# Fitting a nanobody to a thymidylate kinase-like protein

How can a few loops grip a surface that mixes greasy side chains, charged groups and exposed backbone? Nonpolar patches need covering, while polar groups that give up water need new partners. That is the problem posed by two helices, neighboring strands and loops of a thymidylate kinase-like domain-containing protein from a marine sediment metagenome.

Target sequence: MEQLIIFEGISGGGKTTLFTPVHRARNYEDLHIHRFTPTQWVYAQLHDRSVKVEQLQAVEQALEKIVPTLVVWCRPDPQVALDRKLAEGDPNLMEGDFVKADHLYWRYFNEVSTFTRVIELATDKLSVDTCVEIIIEVLREYEDPRS

Starting nanobody: DVQLVESGGGLVQAGGSLRVSCAASGRTLLLYLIGWFRQAPGKEREFVAAINWNSGYTYYADSVKGRFTISRDSAKNTVYLQMNSLKPEDTAVYYCAAKRIGSRLRPGEAGSYDYWGQGTQVTVSS

The predicted pose of the binder on its target:
């Protein structure tokens, strides 16, 4: 069964690192999106821009009606993510305050988002293999619920 | 199934400390959020704290932040709640609960938890 996997979270959070092994383990059968409604909302808050929350929620709900959707929130310690971006020589200024951005992602998922399937991964503490194992098991359970 | 057994409850004076434990069996907790809820007589069950087993991220109700600490021991398949600076209002039956990850991320929603322990009584005297 084809599913949509949305990789979300702050820059330096491991989204790109997880993309390829997850896609390979699923035999390239799933759709993938790199950042979506959570990032749009978080960036709007960080830059004092308005965003129509109802539109974000409507898009999420419409998407879930079209295709089974899993949001993978790659959530490292924000200082670790910042250090990674600085070491790469390409700091992402859109986020500015990585601690604040992390709190805003939490707020979005806990208070605003209508996505029904979200997992939170500590990509700074878990190995790539463990993260992939968790993602694949959640996808498999949707396809073959054992109860 | 996940089976949860709480222990460590008891009587303690206000300002004191107590640690309650939740031992899990039946399957690995890797894909679970483990929560503590409490219920005082005549009140609704309320969220206290939760821990995501795989990530180690913790969540706390405002009423316990800074006083309670949730933790886990992977080797013992056990979750702990360290309760410091206890107040009489903390008196309740404390329940351990588990929910599968991959649903809506709302650790404080009791209705989203699939497995519950029998509870352990904590009584804080003034």
């Amino acid at each position: 069964m084809e599913q949509l996997i949305i990789f979300e979270g702050i820059s330096g959070g491991g989204k790109t690192t997880l993309f390829t092994p997850v896609h390979r383990a699923r035999n390239y059968e799933d759709l993938h999106i790199h950042r979506f409604t959570p990032t749009q909302w978080v960036y709007a808050q960080l830059h004092d821009r308005s965003v129509k929350v109802e539109q974000l929620q409507a898009v999420e709900q419409a998407l879930e009606k079209i295709v089974p959707t899993l949001v993978v929130w790659c959530r490292p310690d924000p200082q670790v993510a910042l250090d990674r971006k600085l070491a790469e020589g390409d700091p992402n200024l859109m986020e500015g305050d990585f601690v604040k951005a992390d709190h805003l992602y939490w707020r979005y998922f806990n208070e605003v988002s209508t996505f029904t399937r979200v997992i939170e991964l500590a990509t700074d503490k878990l190995s790539v293999d463990t993260c992939v194992e968790i993602i694949i098991e959640v996808l498999r359970e949707y396809e073959d619920p054992r109860s | 199934d996940v089976q949860l057994v709480e222990s460590g409850g008891g009587l303690v004076q206000a300002g004191g400390s107590l640690r309650v434990s939740c031992a899990a069996s039946g399957r690995t907790l890797l894909l679970y959020l483990i929560g503590w809820f409490r219920q005082a007589p005549g009140k609704e069950r309320e969220f206290v704290a939760a821990i995501n087993w795989n990530s180690g991220y913790t969540y706390y109700a405002d009423s316990v932040k800074g006083r309670f600490t949730i933790s886990r021991d992977s080797a013992k398949n056990t979750v702990y709640l360290q309760m410091n600076s206890l107040k009489p209002e903390d008196t309740a039956v404390y329940y351990c609960a588990a929910k599968r990850i991959g649903s809506r991320l709302r650790p404080g929603e009791a209705g989203s938890y699939d497995y519950w322990g029998q509870g352990t009584q904590v009584t804080v005297s003034s």

All structures and binding outcomes here are computed predictions, not measurements. Numbering runs sequentially along each chain, without an antibody scheme. Every swap is in the binder, and each step modifies the reference, meaning the best design so far.

## Step 1: N54S+I101A

Problem: N54 in CDR2 rests against target L126 and I134, and I101 in CDR3 against target I119. Consider N54S+I101A. Does it raise, lower or preserve predicted binding?

Solution: It lowers it sharply, and no reliable pose emerges. Both side chains shrink, which may loosen the fit, but their effects cannot be separated.

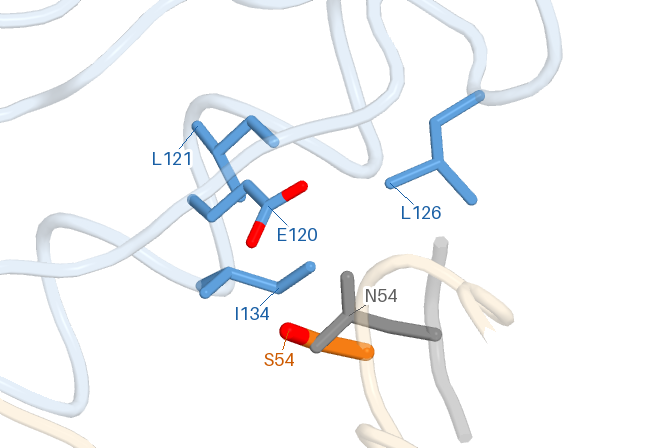
N54S near target L126 and I134, with the old side chain gray, the new one orange and target residues blue. In every panel, a dashed line is a polar contact in that particular model; a bond that most other predictions lack is treated as absent in the text.

## Step 2: S55T+R106K

Problem: S55 in CDR2 touches target A122. R106 in CDR3 lies against target N110 and hydrogen-bonds to its backbone. How does S55T+R106K look for binding?

Solution: Poor; predicted binding deteriorates. T55 meets target L121 and A122 and bonds to K125 through backbone. K106 still touches target N110 but loses the hydrogen bond, while binder L105 and P107 leave target W106. The CDR3 losses may outweigh the CDR2 gains.

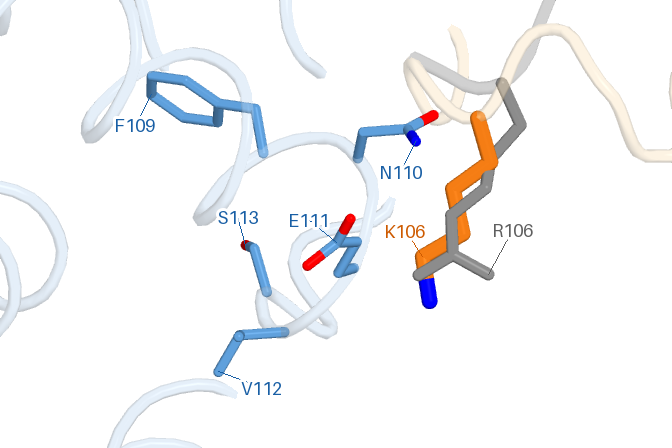
R106K beside target F109, N110 and S113.

## Step 3: N52G+R104P

Problem: N52 in CDR2 grazes target E120, and R104 in CDR3 shares a backbone hydrogen bond with target T116. Gain, loss or no change from N52G+R104P?

Solution: A large predicted loss, with no dependable pose. Proline lacks a backbone NH and restricts the chain, while glycine adds flexibility; either could unsettle its loop.

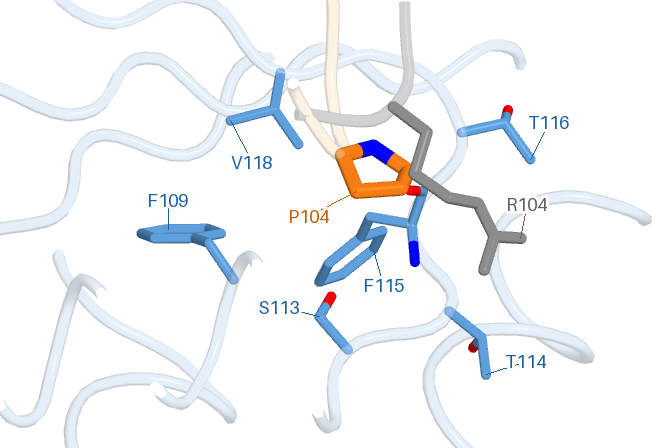
R104P near target T116 and V118, with the variant laid onto the earlier design's pose.

## Step 4: Y57S+I101A

Problem: Y57 in CDR2 covers target R75, E120 and A122 and hydrogen-bonds to R75's backbone. I101 touches target I119. How does binding shift, if at all, with Y57S+I101A?

Solution: It shifts upward in the prediction, and this becomes the reference. S57 only brushes target R75, while A101 still reaches I119. In CDR1, R27 gains a salt bridge to target E137, and L29 meets E133 and I134. Binder L31 leaves target I134 and E137, and binder N54 leaves I134. Less bulk may let the nanobody settle differently, though neither swap earns the credit alone.

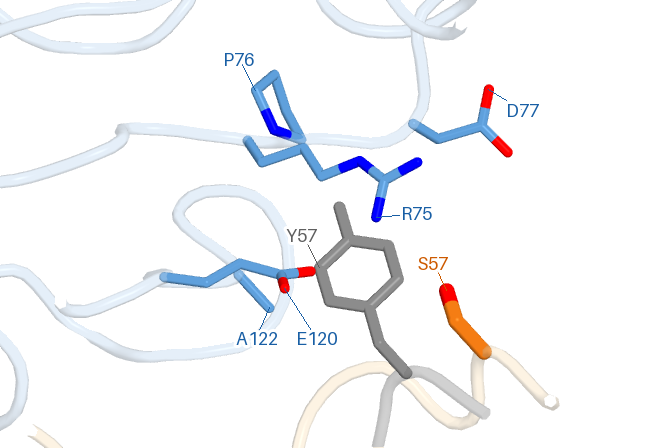
Y57S beside target R75, E120 and A122.

## Step 5: S55N+G102K

Problem: S55 skims target E120, A122 and K125. G102 in CDR3 lies lightly along target T116 through I119 and near V138. Evaluate S55N+G102K against the reference.

Solution: It is predicted to underperform badly, and its placement is uncertain. Lysine may not fit where glycine approaches the target strand, though N55 could also contribute.

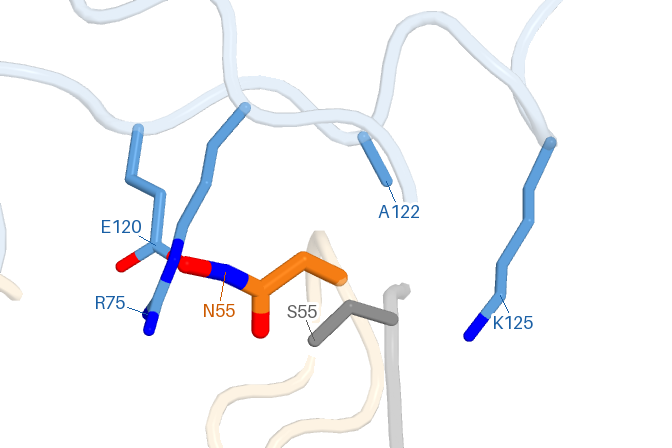
S55N near target E120, A122 and K125.

## Step 6: Y32R+Y59F

Problem: Y32 in CDR1 leans on target E120 and hydrogen-bonds to it. Y59 in CDR2 touches target W106. Give a verdict on Y32R+Y59F: tighter, looser or the same?

Solution: Much looser, as modelled, without a trustworthy pose. Arginine complements glutamate's charge but may not reproduce the tyrosine's fit. The missing hydroxyl at 59 could matter too.

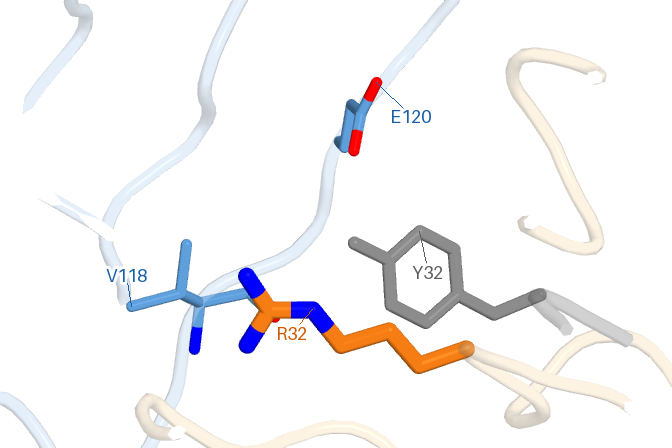
Y32R near target V118 and E120.

## Step 7: Y59L+R106Y

Problem: Y59 touches target W106, and R106 hydrogen-bonds to the backbone of target N110. Does Y59L+R106Y raise, lower or preserve binding?

Solution: It lowers predicted binding greatly, leaving the pose unresolved. Leucine offers tryptophan no aromatic face, and tyrosine lacks arginine's flexible reach; either might explain the drop.

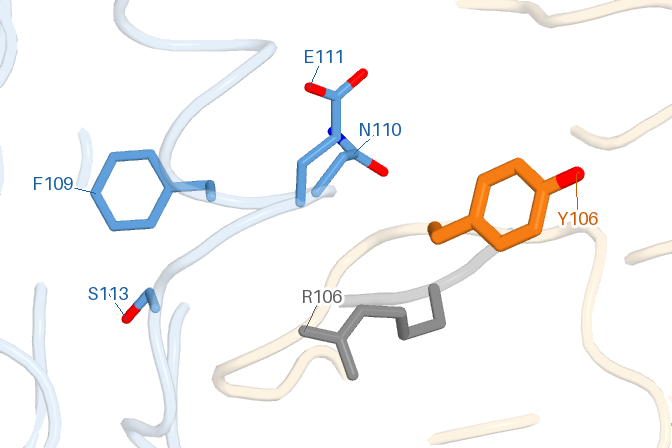
R106Y beside target F109, N110 and S113.

## Step 8: S57D+R106H

Problem: S57 brushes target R75, and R106 bonds to the backbone of target N110. How does S57D+R106H look for binding?

Solution: Very poor; predicted binding collapses and no pose is convincing. Histidine may be too short for the backbone bond, and aspartate could be repelled by target E120 despite the nearby R75.

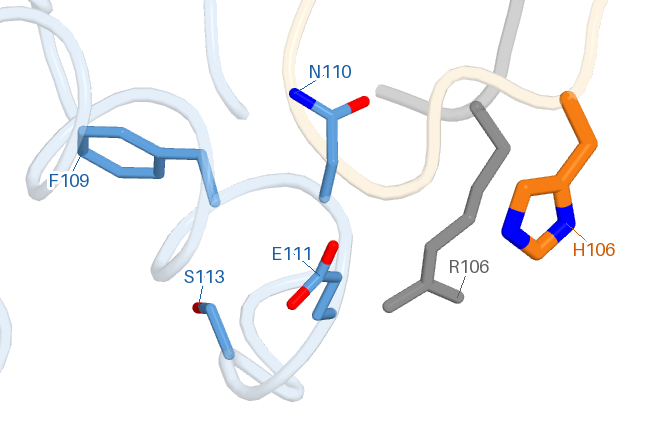
R106H beside target F109, N110 and S113.

## Step 9: L29Y+A101I

Problem: L29 nestles against target E133 and I134, and A101 against target I119. Gain, loss or no change from L29Y+A101I?

Solution: A large computed loss. I101 reaches target I119 and I134, and binder L105 regains target W106. However, Y29 only grazes target I134, and binder L30 loses it. Added bulk at either position may push CDR1 off this helix.

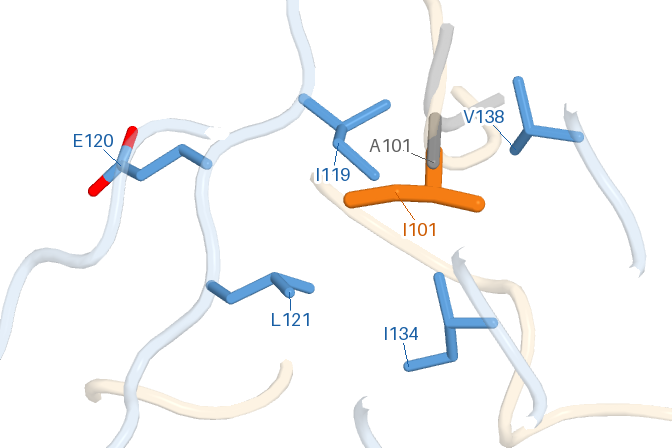
A101I among target I119, I134 and V138.

## Step 10: N52T+G102A

Problem: N52 now hydrogen-bonds to target E120, while G102 skims target T116 through I119 and V138. How does binding shift with N52T+G102A?

Solution: It shifts far downward in the model. A102 forms a backbone bond with target V118 and binder S57 bonds to target E120, but T52 holds no lasting contact. Binder L29 leaves target E133 and I134, and binder L30 leaves E137. The new bonds apparently cannot repay these losses.

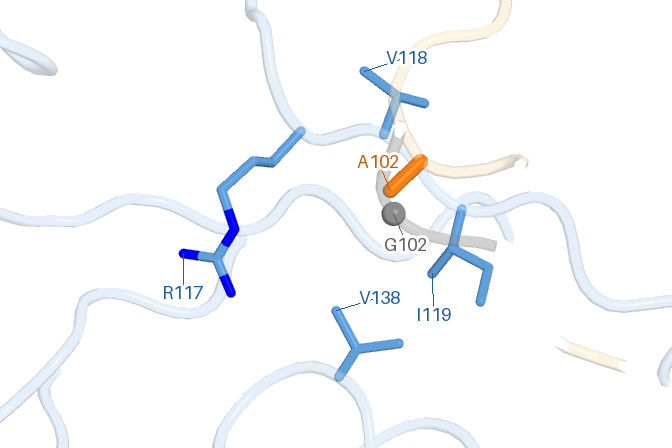
G102A beside target V118, I119 and V138.

## Step 11: N54L+Y59F

Problem: N54 rests on target L126, and Y59 on target W106. Evaluate N54L+Y59F against the reference.

Solution: It is expected to fall far short, and cannot be placed reliably. Both swaps remove polar groups beside nonpolar partners, so the earlier contacts do not explain the result.

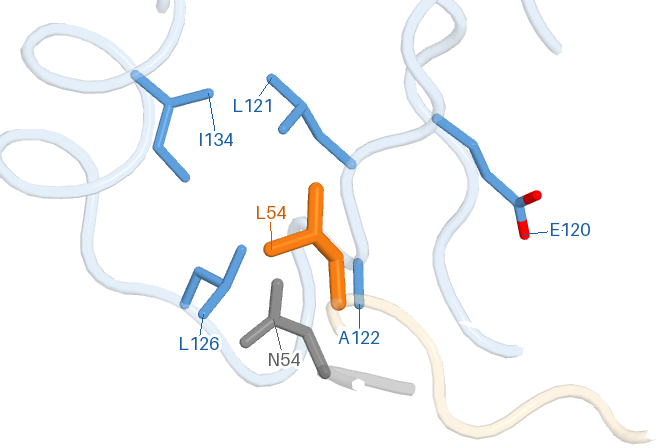
N54L near target L126 and I134.

## Step 12: S55T+P107M

Problem: S55 skims target E120, A122 and K125, and P107 in CDR3 only grazes target N110. Is binding tighter, looser or the same with S55T+P107M?

Solution: Tighter, by prediction, making this the reference. T55 settles against target K125 and M107 against target W106. Binder L30 gains target V138, and binder S103 bonds backbone to backbone with target V118. Flexible methionine plausibly suits the tryptophan ring. S55T also appears in step 2's weaker design, so its value may depend on context.

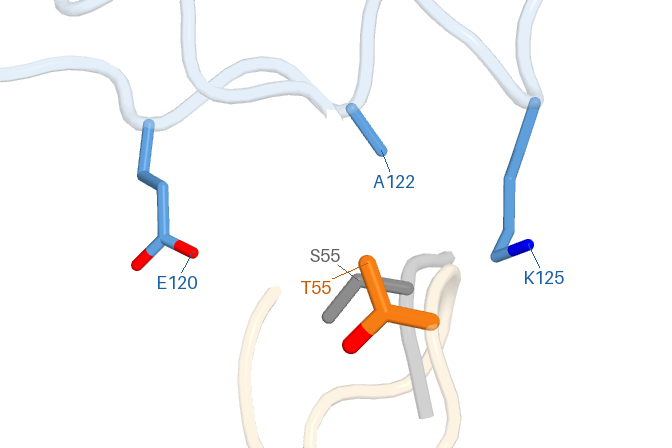
S55T near target E120, A122 and K125.

## Step 13: N54S+R106K

Problem: N54 touches target L126. R106 now lies against target N110 and bonds to the backbones of F109, N110 and S113. Does N54S+R106K raise, lower or preserve binding?

Solution: It lowers predicted binding steeply, with no credible pose. Lysine keeps the charge but lacks arginine's broad array of hydrogen-bond donors. The shorter S54 may share the blame.

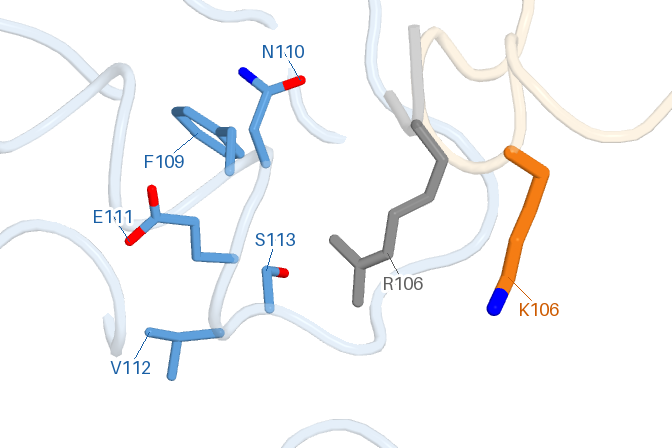
R106K beside target F109, N110 and S113.

## Step 14: Y32N+R106K

Problem: Y32 touches and bonds to target E120, while R106 holds the backbones of target F109, N110 and S113. How does Y32N+R106K look?

Solution: Very poor; modelled binding falls far. N32 hardly reaches target E120, and K106 keeps only the bond to S113. Binder M107 adds a backbone bond with target N110, but binder L30 and T55 lose target V138 and K125, respectively. Two polar anchors seem to weaken together.

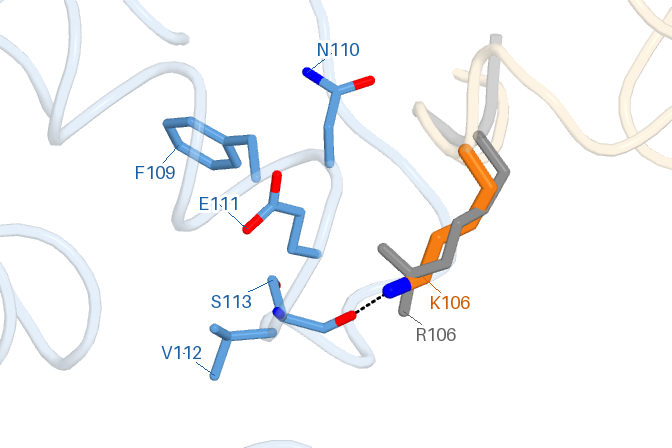
R106K near target N110 and S113.

## Step 15: N54S+R104P

Problem: N54 touches target L126, and R104 lies against target T116, sharing a backbone bond. Gain, loss or no change from N54S+R104P?

Solution: A heavy predicted loss. S54 only brushes target A122, K125 and L126, while P104 touches T116 without bonding. Binder S103 loses its bond to target V118, and binder T55 and R106 lose their packing against target K125 and N110. Proline likely disrupts the backbone pairing.

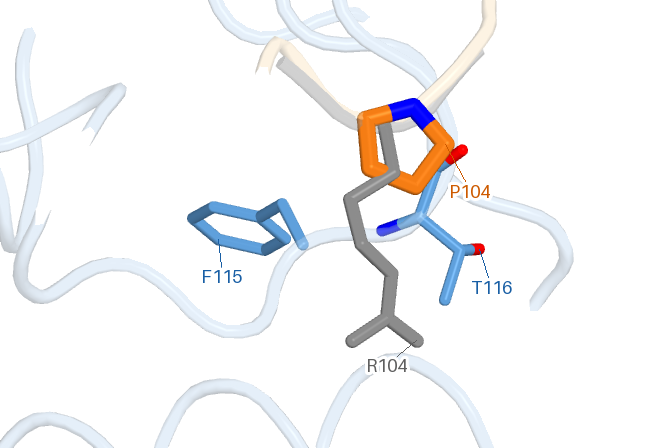
R104P beside target F115 and T116.

## Step 16: L33A+N54S

Problem: L33 in CDR1 has no lasting target contact, and N54 touches target L126. How does binding shift with L33A+N54S?

Solution: It shifts far downward in the prediction, and the pose is uncertain. L33 might support the loops internally, but every design carrying N54S has fared badly.

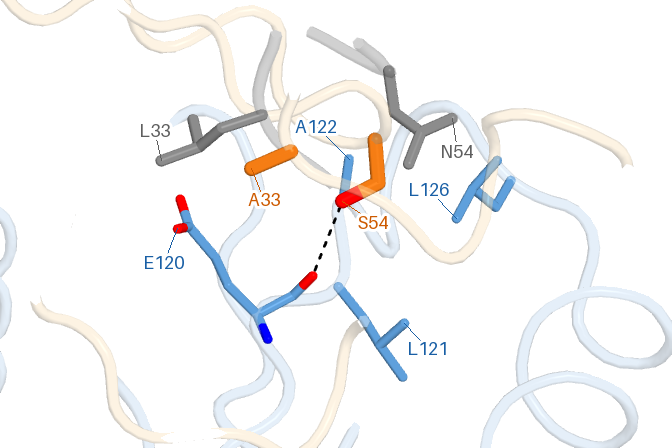
L33A+N54S with target E120, A122 and L126.

## Step 17: Y32N+I34V

Problem: Y32 touches and bonds to target E120, while nearby I34 makes no consistent target contact. Evaluate Y32N+I34V against the reference.

Solution: It is predicted to trail by a wide margin. N32 only grazes target E120, and V34 remains out of contact. Binder L30 and T55 again lose target V138 and K125. The echo of step 14 suggests that asparagine is too short here.

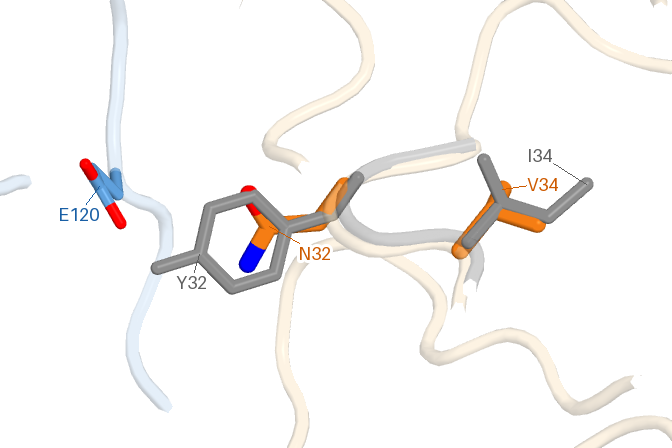
Y32N+I34V with target E120.

## Step 18: Y32N+R104P

Problem: Y32 bonds to target E120, and R104 to the backbone of target T116. Give a verdict on Y32N+R104P: tighter, looser or the same?

Solution: Far looser, as computed. Both bonds disappear, though P104 still touches target T116 and N32 brushes E120. Binder L30, T55 and S103 lose their holds on target V138, K125 and V118, respectively. The damage seen in steps 15 and 17 appears to combine.

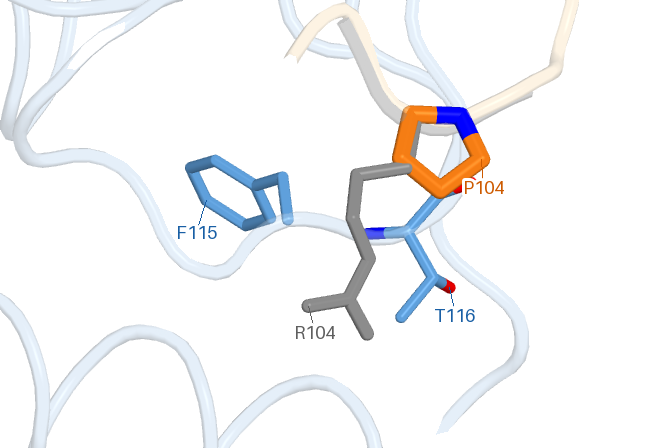
R104P beside target F115 and T116.

## What this target wants

The best design comes from step 12 and carries S55T+Y57S+I101A+P107M. Its predicted binding is far better than the starting nanobody's, and its interface is modelled with confidence.

Final sequence: DVQLVESGGGLVQAGGSLRVSCAASGRTLLLYLIGWFRQAPGKEREFVAAINWNTGSTYYADSVKGRFTISRDSAKNTVYLQMNSLKPEDTAVYYCAAKRAGSRLRMGEAGSYDYWGQGTQVTVSS

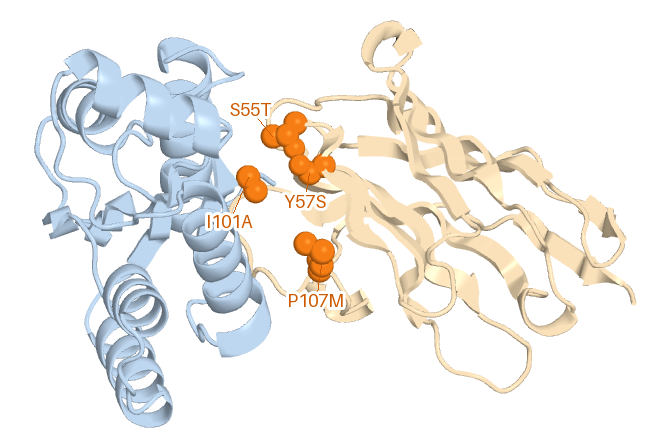
The final complex, with the target pale blue, the binder pale orange and side chains that differ from the start as orange spheres.

The predictions favor a CDR3 that pairs with the target's backbone: binder G102 and S103 with target V118, and binder R104 with target T116. They favor arginine at binder 106 to engage the backbone of target F109, N110 and S113, and tyrosine at binder 32 to reach target E120.

Nonpolar contacts surround these bonds. Binder L105 covers target W73, F109 and V118, while binder M107 and Y59 meet target W106. Binder L29 and L30 lie along the target helix bearing I134, where binder R27 and R100 pair with target E137 and E141. Modest side chains appear to suit the rest: binder A101 against target I119, binder N54 and T55 against target L126 and K125, and serine at 57.

The predictions argue against proline at binder 104, enlarging G102 or L29, and replacing Y32, N52, N54, Y59 or R106 with the residues tried. Because all swaps come in pairs, these cautions remain inferences, best supported where the same contacts vanish with different partner swaps.